# Exploring a minibinder against sulfhydryl oxidase

The target is sulfhydryl oxidase from Aegilops tauschii subsp. strangulata.

Target sequence: MDTKVAPLTKEEVGRATWMLLHTIAAQFPDEPTRQQKRDAKELMALLSRIYPCKECAEHFKEVLKANPVQAGSQAEFSQWLCYVHNVVNRRSKRGEPKQIL

Starting binder: MKKEKRKEKAKRYRRAFKNKLLKLSKRNGKNGKFDKELFQFFEKLLEILEKIGDKKRDDYLFKIAFRLFKAFLSFIADNDDDQ

This is the structural model for those sequences.
């Protein structure tokens, strides 16, 4: 049994979120069904509404509006996710608050 | 077999998430819709992770998802008390 499990920091929450999203994208079907495409889109929209940092959540909503989810294939979804991940990272690199989503 | 054990474990994690959200939904206040969407996000996440199940990572992804859920609850509660 683990003797200590530290609470996640805000940075760790962001990294864990991206890791789960990239894992989902890596396993996304090559020829997704209509439902699978809806699931991916719904997951991203929900995340933008409930992410626990208000500034991060509002920024992610803007990113999704400018870059609608592309879930037509595994490759398309993975590339889309990498792109928006980079957009979020560029905001952090420009000296904005350290909020990882 | 092992696939059935993973499905049963995932159902227990999902039940734990629903139980925690039920406790939150009983709070008085303005957050009822938000708590529903938080539940919906994690329910959808768990459905997707369950379908991609990998024997090498059976516990790892679900454990991280549960820690993330608890972290989201903690950070949201702190921010909502900010008046």
């Amino acid at each position: 049994m683990d003797t200590k499990v530290a609470p996640l920091t805000k940075e760790e929450v962001g990294r864990a979120t991206w890791m789960l999203l990239h894992t989902i994208a890596a396993q996304f079907p090559d020829e997704p069904t209509r439902q699978q495409k809806r699931d991916a889109k719904e997951l991203m929209a929900l995340l933008s509404r409930i992410y626990p940092c208000k500034e991060c959540a509002e920024h992610f909503k803007e990113v999704l509006k400018a870059n609608p989810v592309q879930a037509g294939s595994q490759a398309e979804f993975s590339q889309w996710l990498c792109y928006v991940h980079n957009v979020v990272n560029r905001r952090s690199k420009r000296g904005e608050p350290k909020q990882i989503l | 077999m092992k696939k059935e054990k993973r499905k049963e474990k995932a159902k227990r994690y999902r039940r734990a998430f629903k139980n925690k959200l039920l406790k939150l939904s009983k709070r008085n206040g303005k957050n009822g819709k938000f708590d529903k969407e938080l539940f919906q996000f994690f329910e959808k996440l768990l459905e997707i992770l369950e379908k991609i199940g990998d024997k090498k990572r059976d516990d790892y992804l679900f454990k991280i998802a549960f820690r993330l859920f608890k972290a989201f609850l903690s950070f949201i509660a702190d921010n909502d008390d900010d008046q």

All structures and effects on binding are computed from models, not measured.

## L61Y and F75H

In binder helix 3, L61 touches target T23, while F75 meets target K10, V13 and P52. Replacing them with tyrosine and histidine leaves the ranking about the same, so the starting design remains the parent. Y61 keeps its contact. H75 loses target K10 and V13 but hydrogen-bonds to the P52 backbone, which may compensate.

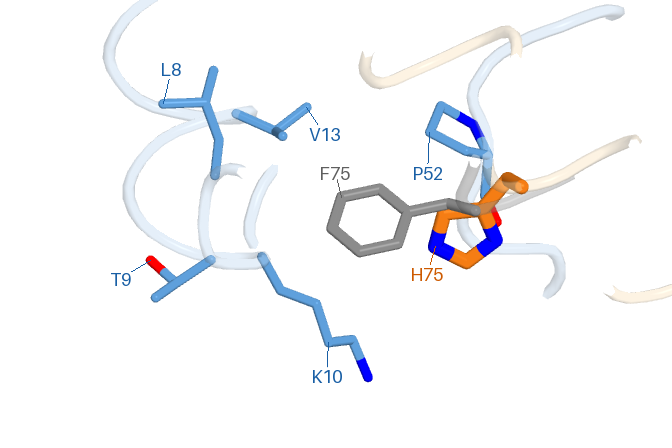
F75H near target K10, V13 and P52, with the old side chain gray, the new one orange and target residues blue. Dashes in these pictures mark polar contacts in a single prediction; the description keeps to bonds found in a majority of the models.

## Q40F

Q40, in binder helix 2, rests against target L46. Phenylalanine here is expected to reduce affinity greatly and is dropped. The ring finds no partner beyond L46, so its extra hydrophobic surface may be left exposed.

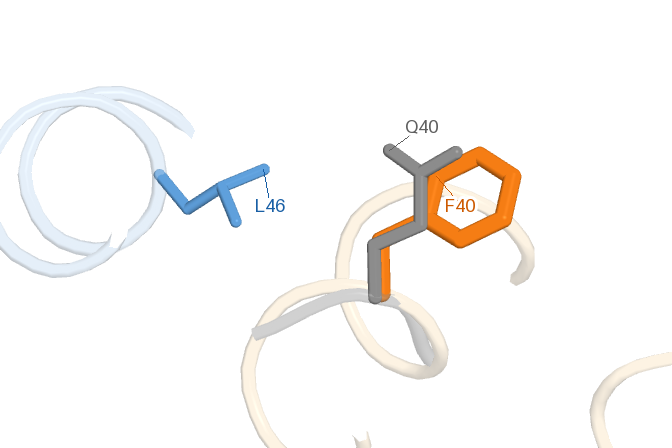
Q40F beside target L46.

## K44I

K44, in binder helix 2, forms salt bridges with target D39 and E42 and touches L43. With isoleucine, the design ranks level with the parent, which stays. I44 lies against all three residues, suggesting that packing can offset the lost charge pairs.

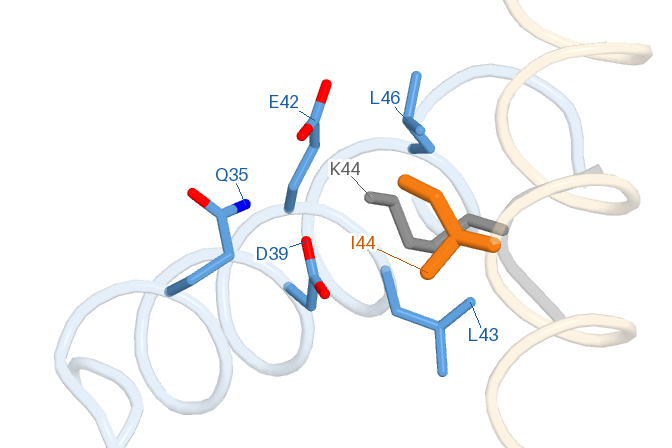
K44I with target D39, E42 and L43.

## L45F and R67H

Binder L45 only grazes target L20, I24 and L43. Binder R67 lies against target V5 and L8 and hydrogen-bonds to the A6 backbone. The double replacement ranks far lower and is discarded. No reliable binding mode emerges, possibly because phenylalanine crowds the interface or histidine lacks arginine's reach.

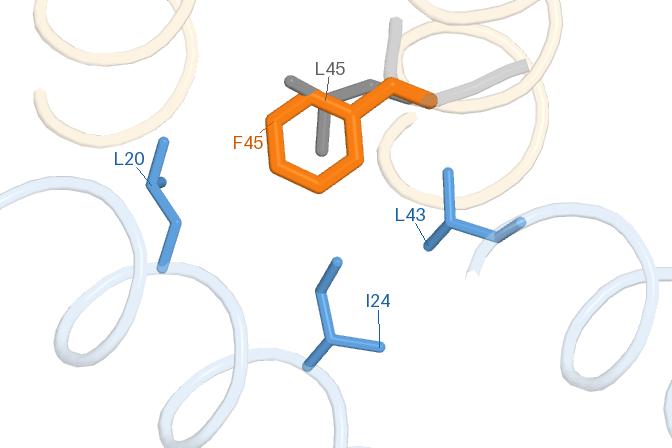
L45F among target L20, I24 and L43.

## F72V

F72, in binder helix 3, nestles among target V13, L47, I50, Y51 and P52. Valine is expected to reduce affinity sharply, and the parent stands. The binder can no longer be placed with confidence, probably because valine is too small to fill this hydrophobic pocket.

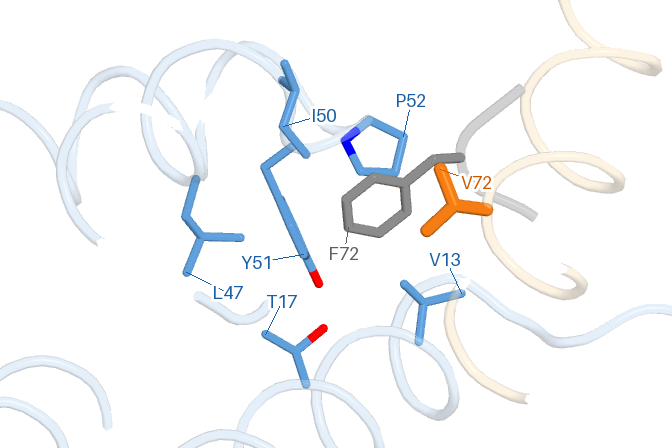
F72V amid target V13, L47, I50, Y51 and P52.

## E37D and I48L

In binder helix 2, E37 touches target L46 and forms a salt bridge with R49, while I48 contacts target I24. With aspartate and leucine, the design ranks higher and becomes the parent. D37 keeps L46 and the salt bridge, L48 keeps I24, and binder L49 now reaches target L20. The helix may settle more snugly, but neither replacement can be credited alone.

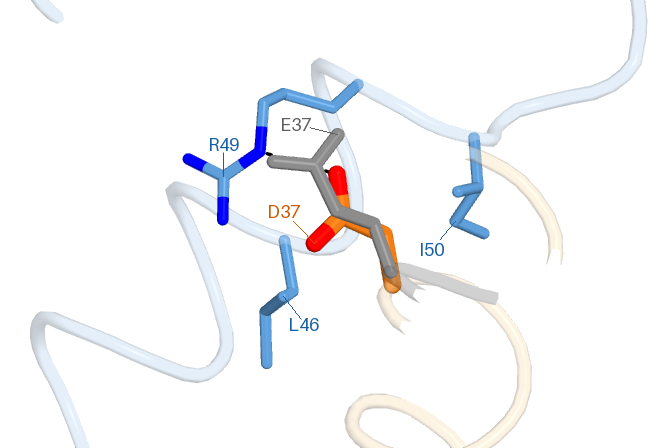
E37D near target L46, R49 and I50.

## A65G

A65, in binder helix 3, just brushes target L20. Glycine is expected to enhance affinity and is carried forward with E37D and I48L. G65 still hardly meets L20, but binder Y60 gains target M19, while binder L45 loses target L43. Although glycine usually destabilizes helices, removing the methyl group may allow a closer fit here.

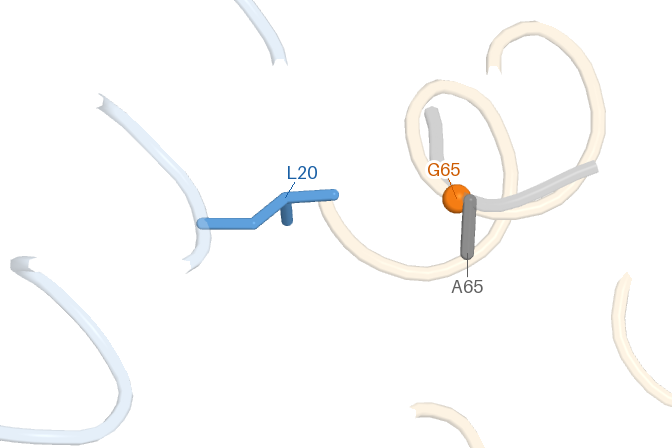
A65G beside target L20.

## D58G and A71L

In binder helix 3, D58 has no lasting target contact, and A71 touches target L8. Replacing both drops the design far below the parent, which is retained. L71 still meets L8 and binder L68 gains target A16, but binder R67 loses its hydrogen bond to target A6, and binder F75 loses target T9. The bulkier leucine may displace this target loop.

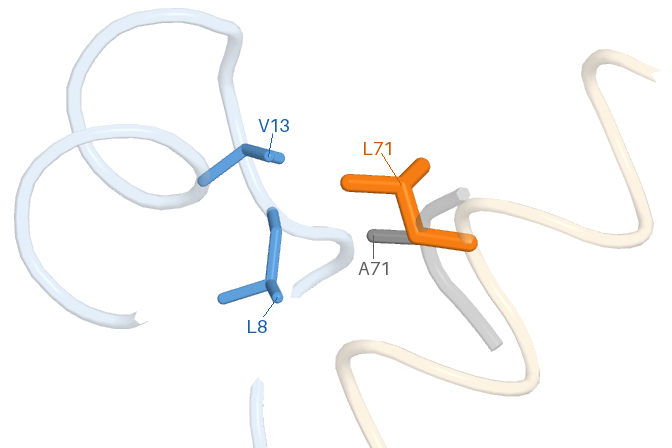
A71L with target L8 and V13.

## D58G

This design replaces only binder D58, which lacks a stable partner on the target. It ranks lower and is set aside. G58 also makes no contact, while binder Y60 loses target M19 and binder L49 gains target I24. Glycine may loosen the helix here, and the steeper fall of the previous design suggests that A71L adds its own cost.

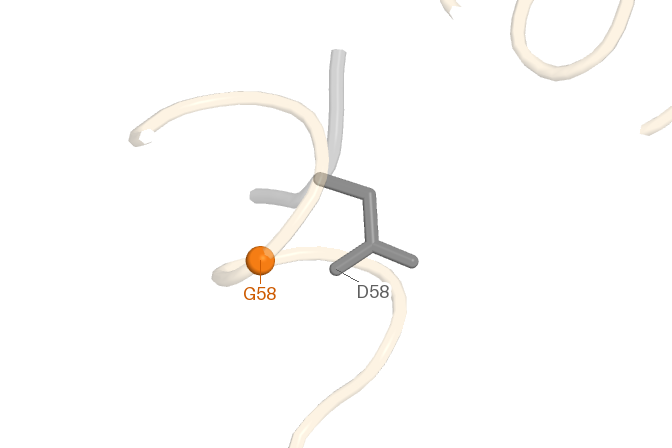
D58G, with the old binder laid onto the new pose.

## L68S

L68, in binder helix 3, sits against target V13 and T17. Serine is expected to reduce affinity greatly, so leucine stays. The modelled complex becomes uncertain, plausibly because a small polar side chain leaves a gap in the hydrophobic packing.

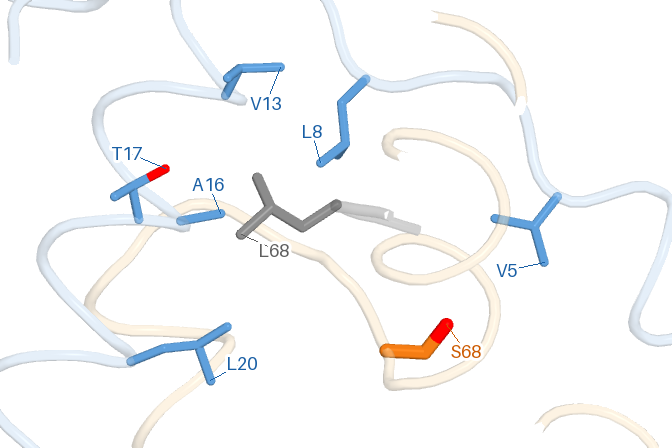
L68S laid onto the parent's pose, near target V13, A16 and T17.

## S25I and L68S

Here the replacement of binder L68, which meets target V13 and T17, is paired with isoleucine at S25, a binder helix 1 position with no consistent target contact. The design ranks far lower and is dropped. It again lacks a dependable pose, suggesting that I25 cannot make up for the missing leucine.

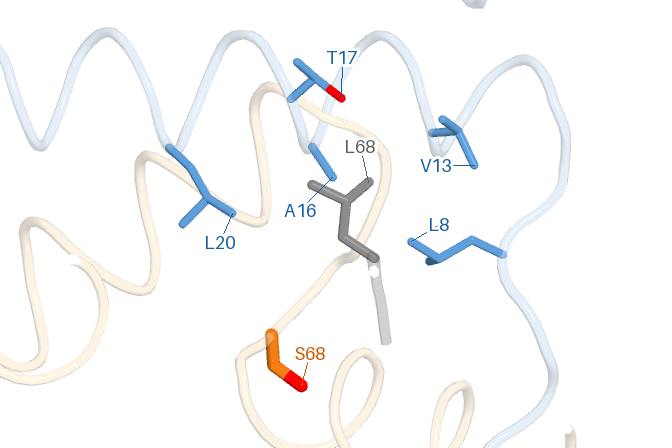
L68S laid onto the parent's pose, with target L8, V13 and T17.

## L38P and I52K

Toward opposite ends of binder helix 2, L38 touches target I50 and I52 touches target Q27. A large reduction in affinity is expected from the pair, and neither is kept. The binder's position is unresolved. Proline may disrupt the helix, or lysine may bring charge into a packed site.

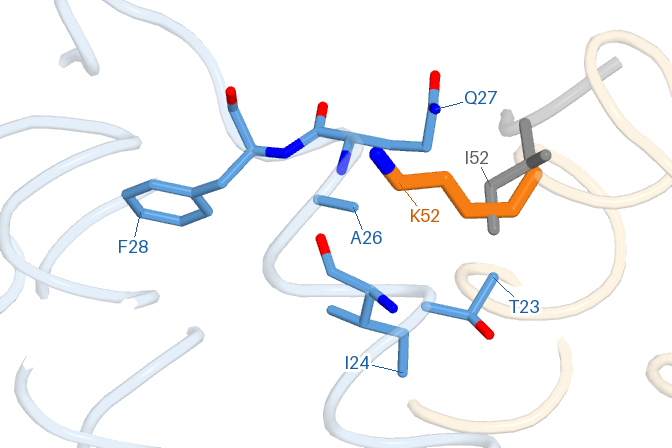
I52K laid onto the parent's pose, near target I24, Q27 and F28.

## F72V in the current parent

Valine again replaces binder F72, which contacts target V13, L47, I50, Y51 and P52, now alongside E37D, I48L and A65G. The design ranks far lower and is discarded. Once more no trustworthy pose appears, so the inherited replacements do not seem to relieve the need for the ring.

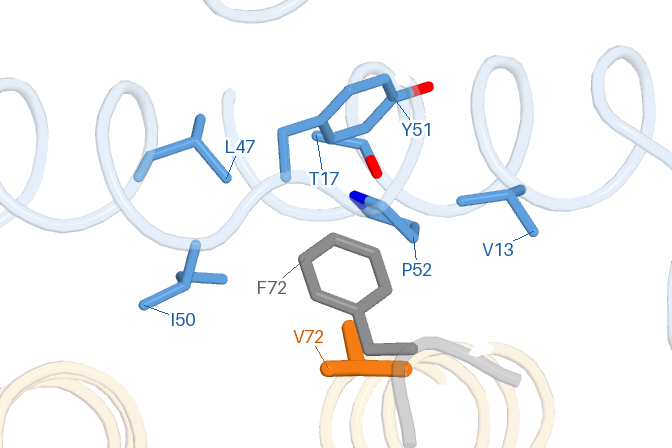
F72V surrounded by target V13, T17, L47, I50, Y51 and P52.

## L61I

Binder L61, which rests on target T23, becomes its isomer isoleucine. The design ranks far lower, leaving the parent in place. I61 keeps T23 and adds target Q27, while binder R67 loses target V5. These contacts hardly explain so large a fall. Since tyrosine is tolerated alongside F75H, branching next to the backbone may matter more than size.

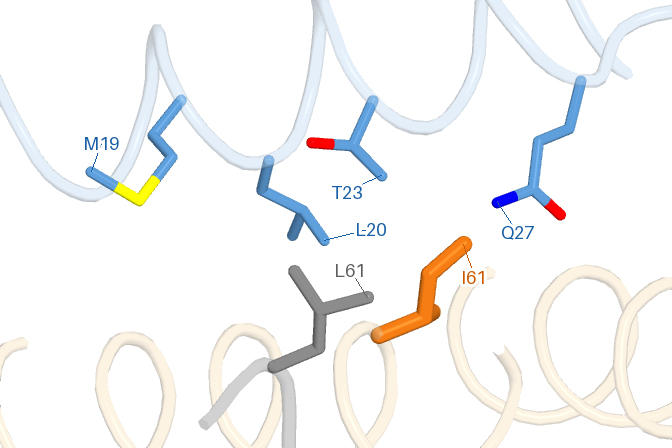
L61I near target T23 and Q27.

## N79E

N79, late in binder helix 3, hydrogen-bonds to the backbone of target P52. Glutamate is expected to reduce affinity substantially and is not adopted. E79 holds no lasting contact, probably because its carboxylate, unlike asparagine's amide, cannot donate a hydrogen bond to a backbone carbonyl.

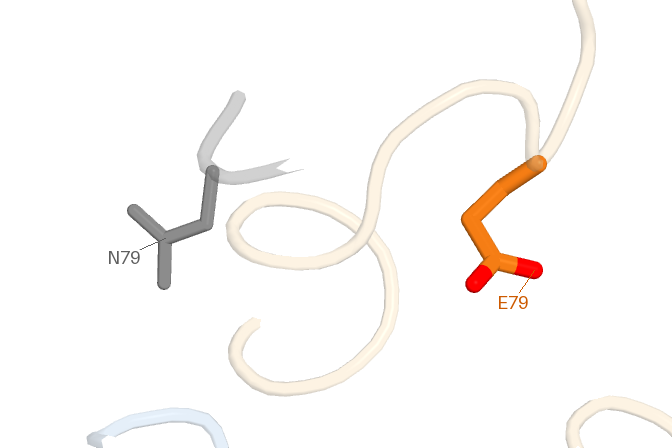
N79E, with the old binder superimposed on the new pose.

## I64R and F75L

Binder I64 covers target A16, M19 and L20, and binder F75 covers target T9, K10, V13 and P52. With arginine and leucine, the design ranks far lower and is dropped. R64 keeps only M19 and adds a hydrogen bond to target T23, while L75 keeps only V13 and P52. Contacts also shift elsewhere, including a new salt bridge from binder K51 to target D39. Lost packing at either position, or charge on a nonpolar patch, may outweigh the gains.

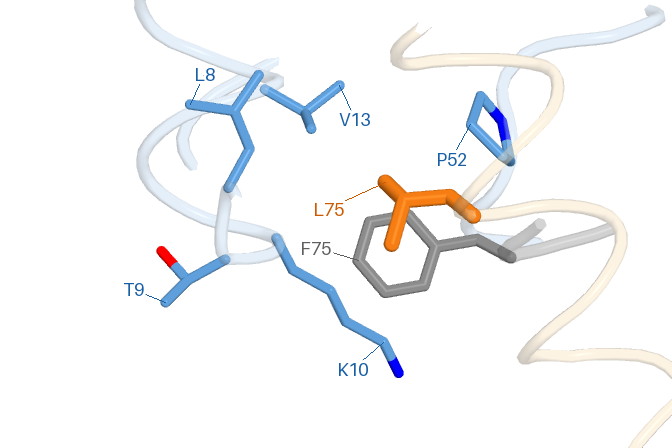
F75L with target T9, K10, V13 and P52.

## K33D and L49G

In binder helix 2, K33 lies near the like charge of target R49, and L49 touches target L20. Together the replacements are expected to reduce affinity greatly, so the parent stays. Neither new residue holds a target contact, and nearby packing rearranges. Any relief of repulsion is probably outweighed by losing leucine's bulk and helical stability, though the effects are not separated.

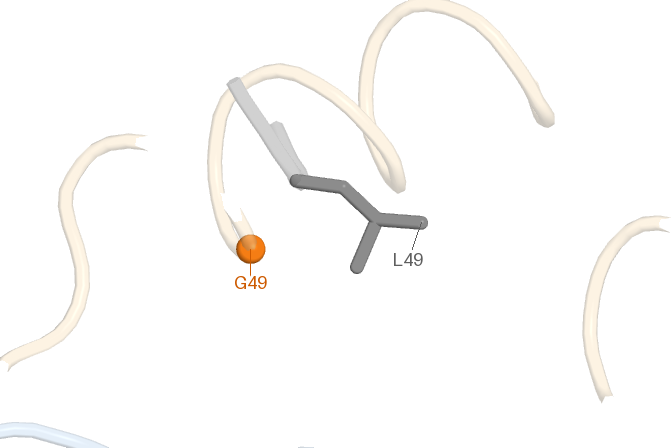
L49G, with the old binder overlaid on the new pose.

## E43S

E43, in binder helix 2, has no persistent contact with the target. Serine leaves predicted affinity essentially unchanged and is not carried forward. S43 finds no partner either, consistent with a position outside the interface.

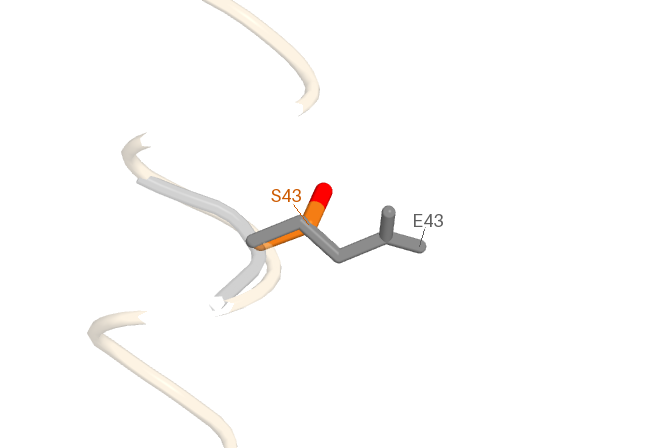
Close-up of E43S on the binder.

## The final design

The best design carries E37D, I48L and A65G. It ranks higher than the start, and its interface is predicted with confidence.

Final binder: MKKEKRKEKAKRYRRAFKNKLLKLSKRNGKNGKFDKDLFQFFEKLLELLEKIGDKKRDDYLFKIGFRLFKAFLSFIADNDDDQ

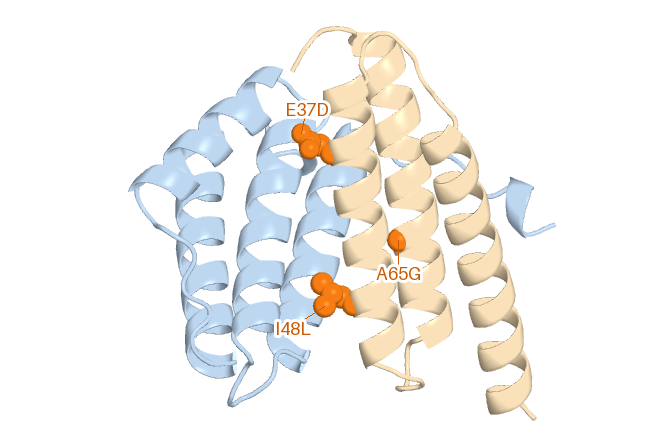
The final complex, with the target pale blue, the binder pale orange and side chains that differ from the start as orange spheres.

## What this target wants from a binder

The predictions favor a hydrophobic face built from binder helices 2 and 3. The clearest preferences are a large ring at binder 72 for the pocket around target L47 and Y51, and leucine at binder 68 against target V13 and T17. Binder F41, L48, L49, I64 and F75 extend this face, although none is tested alone.

Polar contacts border it. Binder N79 and R67 donate hydrogen bonds to the backbones of target P52 and A6, and an acidic binder residue 37 pairs with target R49. Binder 44 accepts lysine or isoleucine. Small residues are favored at binder 65 and probably 71.

In the binder, the predictions argue against shrinking the hydrophobic anchors, and against phenylalanine at 40, glycine at 58, isoleucine at 61 or glutamate at 79.